# Recognizing a mixed aromatic and basic surface on a PadR regulator

The site considered here, on a PadR family transcriptional regulator from Cellulosimicrobium cellulans, combines exposed aromatic rings, basic side chains and glycines that leave the backbone uncovered. A binder must bury the nonpolar surfaces while supplying partners for the polar groups among them.

Target sequence: MRFDERLDRELLRGVLPLCVLAVVAAHGPTYGYAITRELADGGLGAVKGGTLYPLLQRLEDDGLVTTTWQQGDRGPSRRYYAVTDTGREALASAASRWDELTSAATGIVAAGLTGRGPLDSLSDDLLPDHAGDATVSLPTSPHGRTAS

Starting design, a 68-residue minibinder: SEPPIDHDEVVMFLDLYIEDEDDPETKRELREIKAALIRAFEEGDGEAFREAVRRFDEAKRRIERRRQ

All structures and effects described here are computed predictions and may not reflect real binding. Each mutant carries substitutions in the binder and is compared with the reference, the best design up to that point.

## 1. V11G

Val11, in the binder's first helix, rests against target Tyr33. The predicted effect of V11G is that binding gets stronger, and the mutant becomes the reference. Glycine only grazes the ring. Binder Met12 gains contact with target Gly32, while binder Asp8 loses its hydrogen bond to that glycine's backbone. Removing bulk may let the helix settle more comfortably.

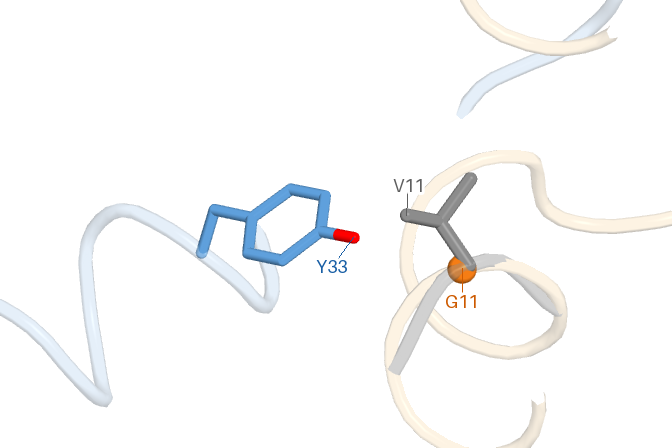
V11G beside target Tyr33, with the old side chain gray, the new one orange and target residues blue. Throughout, dashed lines are the polar contacts of just the one model drawn; the text counts only contacts that most of the models share.

## 2. F49Y

Phe49, in the binder's third helix, lies on target Pro76. Predicted binding after F49Y is reduced, and the substitution is dropped. Tyrosine keeps the proline contact. Binder Ile5 gains a backbone-to-backbone hydrogen bond with target Ser77, but binder Asp6 loses its bond to the backbone of target Arg79, possibly a poor exchange.

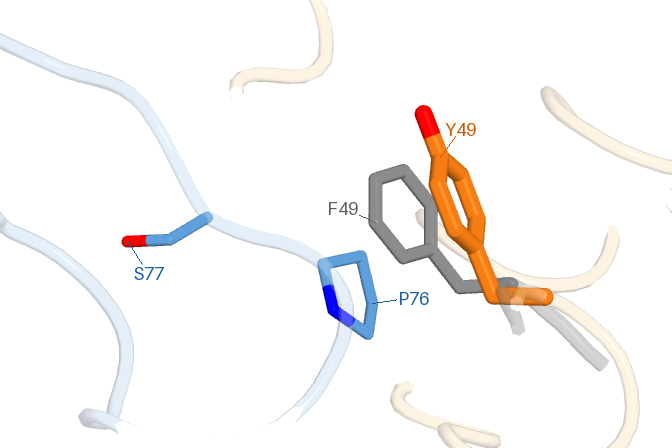
F49Y near target Pro76 and Ser77.

## 3. I5V

Ile5, in the binder's opening loop, hydrogen-bonds through its backbone to target Ser77. Per the model, binding after I5V moves upward, and the mutant becomes the reference. Valine makes the same bond, so the contacts do not explain the gain.

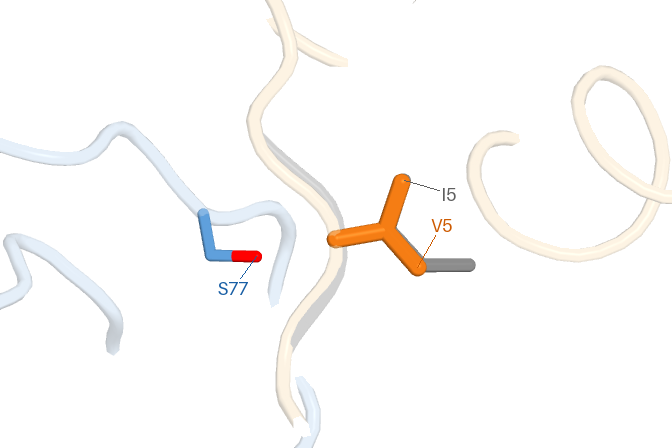
I5V beside target Ser77.

## 4. F13V

Phe13, in the first helix, covers target Gly49 and Gly50. With F13V, predicted binding weakens, so phenylalanine stays. Valine makes no lasting contact with the target. Its short, β-branched side chain also suits helices poorly, which may matter as much as the lost contact.

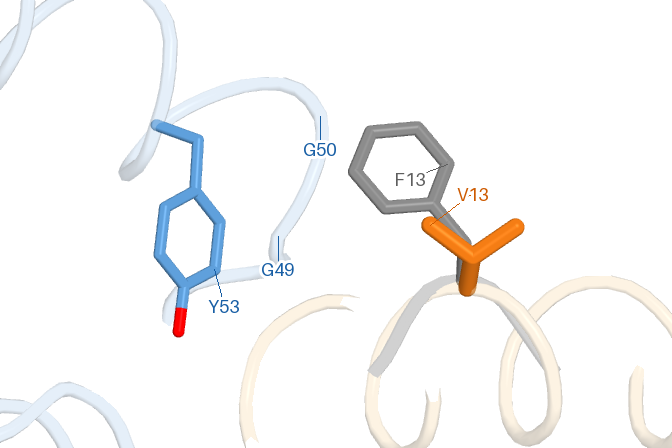
F13V near target Gly49, Gly50 and Tyr53.

## 5. V5H and D8V

Val5 bonds through its backbone to target Ser77. Asp8, in the first helix, touches target Gly32 and Tyr33, hydrogen-bonds to the Tyr33 backbone and forms a salt bridge with target Arg78. Taken together, V5H and D8V appear to strongly disfavor modelled binding, and both are discarded. The mutant cannot be placed reliably on the target. Losing the carboxylate is a plausible cause, though the two effects cannot be separated.

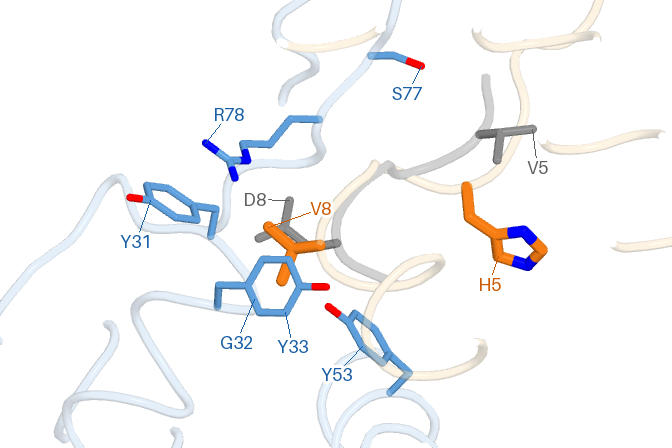
V5H and D8V overlaid on the reference pose, near target Tyr33, Ser77 and Arg78.

## 6. E9M

Glu9, in the first helix, leans on target Tyr53 and hydrogen-bonds to it through the binder's backbone. E9M is expected to leave binding neither stronger nor weaker, and the reference stands. Methionine preserves both interactions, suggesting that the charge is dispensable. Binder Asp8 regains its bond to the backbone of target Gly32, while binder Phe13 loses touch with target Gly50.

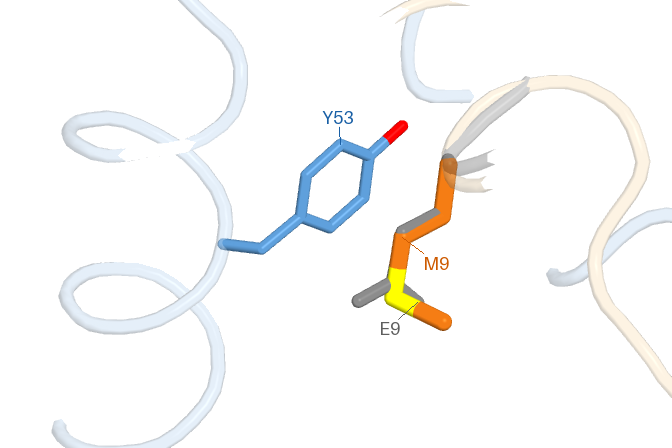
E9M beside target Tyr53.

## 7. D6M and G11S

Asp6, in the opening loop, contacts target Trp69 and Arg79 and hydrogen-bonds to the Arg79 backbone. Gly11 just brushes target Tyr33. Predicted binding after D6M and G11S is greatly reduced, and neither is kept. No dependable bound arrangement emerges. Methionine lacks aspartate's hydrogen-bonding oxygens and serine adds bulk near the ring, so either could contribute.

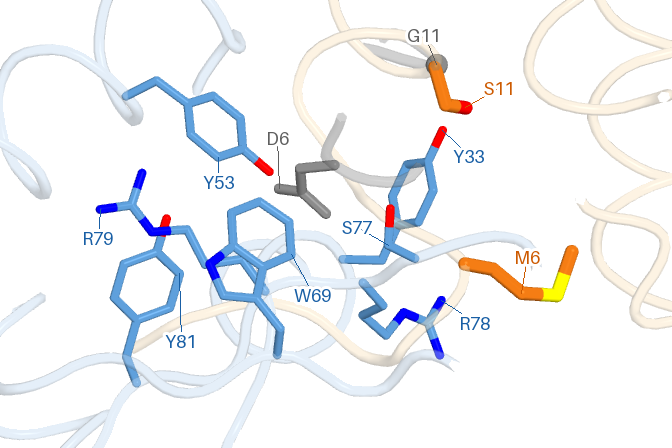
D6M and G11S overlaid on the reference pose, near target Tyr33, Trp69 and Arg79.

## 8. D8S

Asp8 bridges the backbone of target Tyr33 and the charge of target Arg78. Per the model, binding after D8S moves sharply downward, so aspartate stays. This single substitution is enough to leave the binding mode uncertain. Serine can accept a hydrogen bond, but being shorter and neutral, it probably cannot serve both partners.

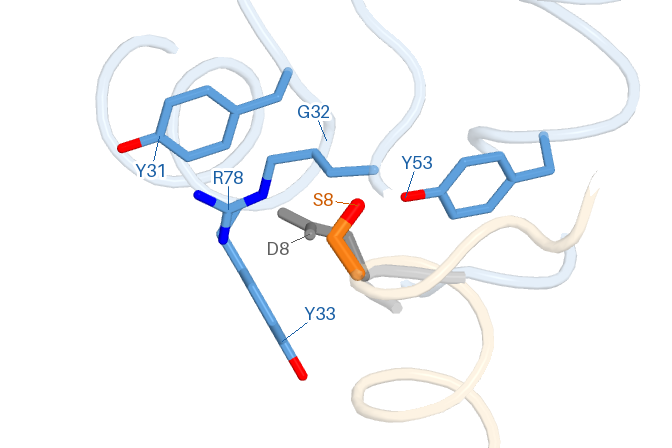
D8S overlaid on the reference pose, near target Gly32, Tyr33 and Arg78.

## 9. H7Y

His7, at the start of the first helix, makes a backbone-to-backbone hydrogen bond with target Ser77. With H7Y, predicted binding improves, and the mutant becomes the reference. Tyrosine keeps that bond and also reaches target Tyr33, while binder Asp8 adds contact with target Tyr31. The extra aromatic packing probably outweighs a new approach of like charges, binder Arg50 and target Arg74.

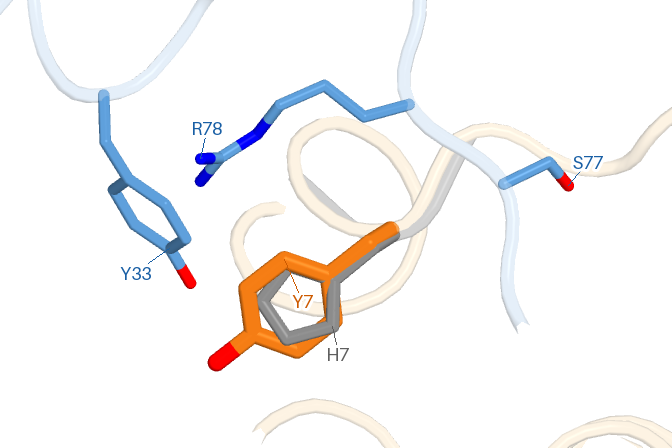
H7Y near target Tyr33, Ser77 and Arg78.

## 10. F13M

In this reference, Phe13 lies against target Gly49, Gly50 and Tyr53. Taken on its own, F13M appears binding-neutral in the model and is not adopted. Methionine holds no persistent target contact, so the ring's packing seems dispensable. Valine's earlier penalty may instead reflect its branching, since methionine fits helices well.

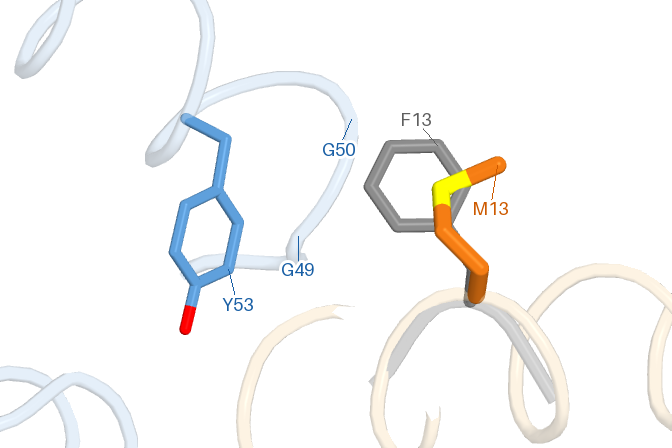
F13M near target Gly49, Gly50 and Tyr53.

## 11. D8Q

Asp8 now touches target Tyr31, Gly32 and Tyr33, retaining its hydrogen bond and its salt bridge to target Arg78. The predicted effect of D8Q is that binding gets much weaker, and the substitution is rejected. The model finds no convincing placement. Glutamine is longer and uncharged, so polarity alone seems insufficient here.

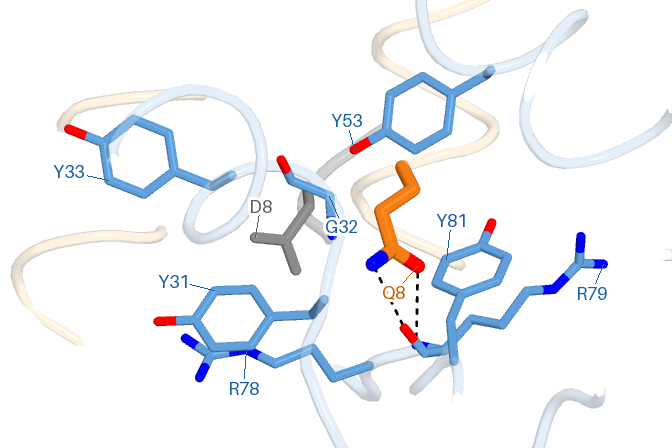
D8Q near target Tyr31, Gly32, Tyr33 and Arg78.

## 12. D8M and G11W

Asp8 links target Tyr33 and Arg78, while Gly11 skims Tyr33 one helical turn later. Predicted binding after D8M and G11W is greatly reduced, and the reference stands. The complex has no well-defined geometry. Given the single substitutions at position 8, losing aspartate could suffice, leaving tryptophan's own effect unknown.

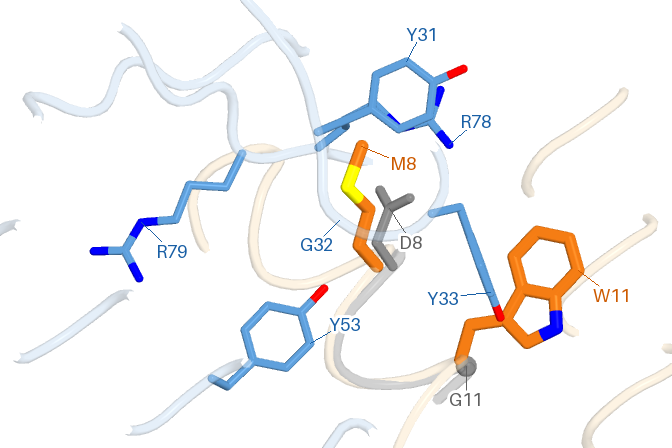
D8M and G11W overlaid on the reference pose, near target Tyr33 and Arg78.

## 13. M12F

Met12, in the first helix, nestles among target Tyr33, Thr36, Gly49, Leu52 and Tyr53. Per the model, binding after M12F moves downward, so the substitution is dropped. Phenylalanine gains target Gly32, loses Leu52 and keeps the rest. A broad, rigid ring may fit this hollow less well than an aliphatic chain.

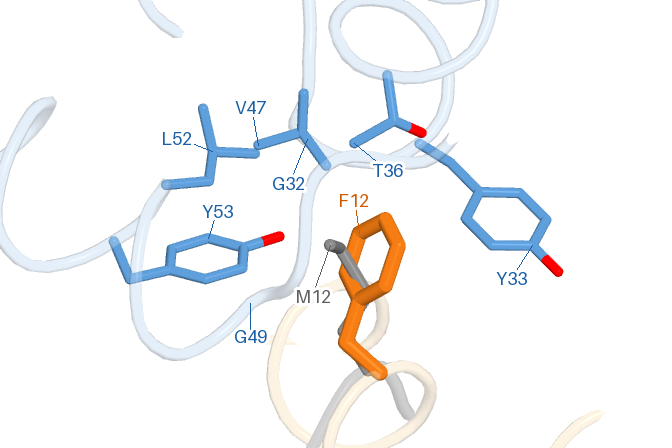
M12F among target Gly32, Tyr33, Thr36, Gly49, Leu52 and Tyr53.

## 14. M12L and L16Q

Met12 occupies that same hollow, and Leu16, one turn along, rests on target Lys48. With M12L and L16Q, predicted binding improves, and both enter the reference.

Leucine contacts target Gly32, Tyr33, Thr36 and Tyr53, giving up Gly49 and Leu52. Glutamine stays against Lys48 and hydrogen-bonds to the backbone of target Gly50. Binder Asp15 and the backbone of binder Gly11 gain hydrogen bonds to Tyr33, and binder Asp20 replaces Glu19 as the salt-bridge partner of Lys48. This richer polar network may explain the gain, but neither substitution can be credited alone.

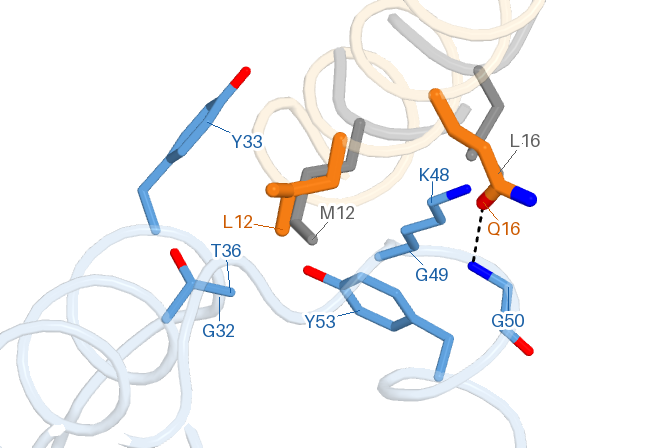
M12L and L16Q near target Tyr33, Thr36, Lys48, Gly50 and Tyr53.

## 15. E9N and R50E

Glu9 lies against target Tyr53, and Arg50, in the binder's third helix, makes only glancing contact with target Arg74. Taken together, E9N and R50E appear to disfavor modelled binding, and neither is retained. Asparagine keeps the packing and backbone hydrogen bond, while Glu50 finds no lasting target partner. The contacts offer little explanation, although asparagine's low helix propensity might contribute.

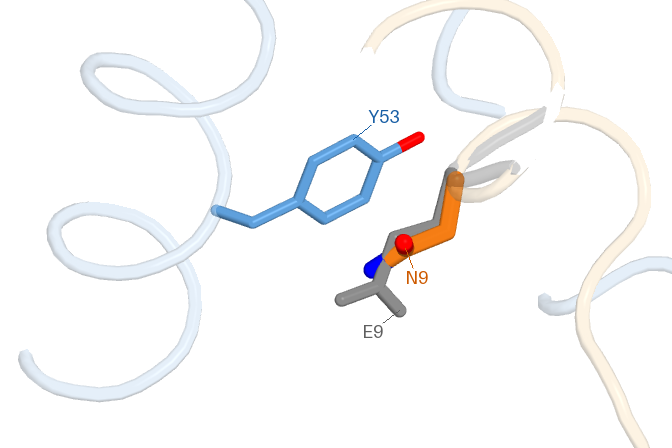
E9N beside target Tyr53.

## 16. D20E

Asp20, in the first helix, forms a salt bridge with target Lys48. D20E is expected to make binding neither stronger nor weaker, so aspartate stays. Glutamate forms the same bridge, presumably because the flexible lysine accommodates either length.

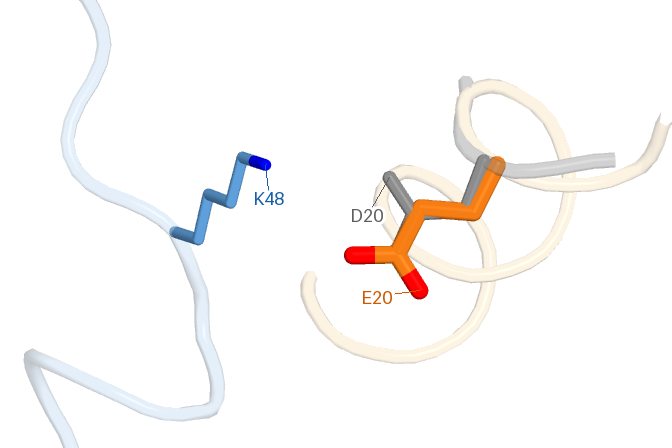
D20E beside target Lys48.

## 17. G11D and Q16L

Gly11 hydrogen-bonds through its backbone to target Tyr33, while Gln16 touches target Lys48 and bonds to the backbone of target Gly50. Predicted binding after G11D and Q16L is reduced, and both are discarded.

Asp11 makes no sustained target contact, and Leu16 only grazes Lys48 and Gly50. Binder Glu19 regains its bridge to Lys48, but binder Tyr7 and Asp8 lose their packing against Tyr33, and binder Leu12 leaves target Gly32. The helix seems less closely seated, through either substitution or both.

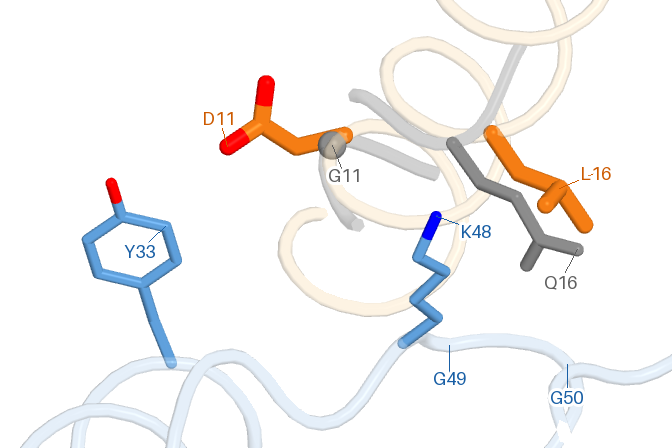
G11D and Q16L near target Tyr33, Lys48, Gly49 and Gly50.

## 18. D6I

Asp6 rests on target Trp69 and Arg79 and hydrogen-bonds to the Arg79 backbone. Per the model, binding after D6I moves sharply downward, and the substitution is rejected. Isoleucine touches both residues but cannot make the bond. Binder Glu9 also loses its hydrogen bond to target Tyr53, and binder Phe13 its contact with that ring, suggesting that aspartate helps position the following helix.

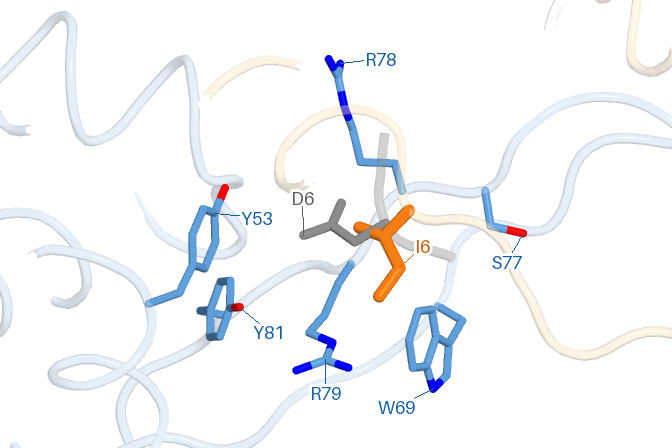
D6I near target Tyr53, Trp69 and Arg79.

## What the predictions favor

The best design overall is mutant 14, which carries I5V, H7Y, V11G, M12L and L16Q. Its interface is modelled with confidence, and its predicted binding is far better than that of the starting design.

Final sequence: SEPPVDYDEVGLFLDQYIEDEDDPETKRELREIKAALIRAFEEGDGEAFREAVRRFDEAKRRIERRRQ

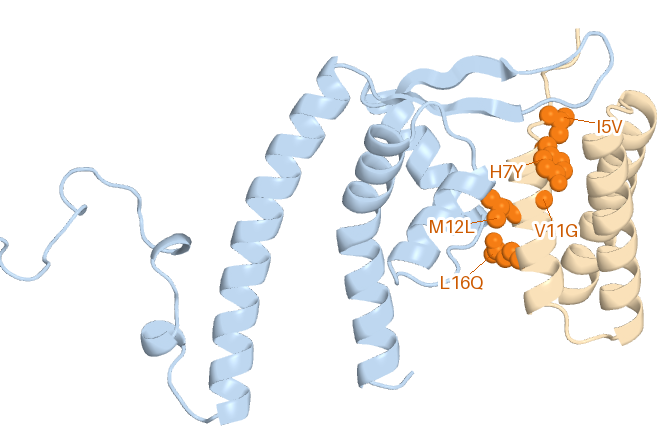
The whole final complex, with the target pale blue, the binder pale orange and side chains that differ from the start as orange spheres.

The predictions favor two aspartate anchors on the binder. Asp8 pairs with target Arg78 and the Tyr33 backbone, and Asp6 bonds to the backbone of target Arg79. Every mutant that replaces either fares far worse in the model.

Around target Tyr33, the predictions favor tyrosine at binder position 7, glycine at 11 and an aliphatic side chain at 12, with leucine there tested only alongside Gln16. That glutamine reaches the backbone of target Gly50, and either acidic residue at binder position 20 serves target Lys48. Valine is preferred to isoleucine at position 5, while positions 9 and 13 tolerate methionine. Binder Pro4 against target Trp69, and binder Phe41 and Phe49 against target Pro76, complete the interface.

The predictions argue against valine at binder position 13, phenylalanine at 12, tyrosine at 49, added bulk at 11 and, above all, neutral replacements for either anchoring aspartate.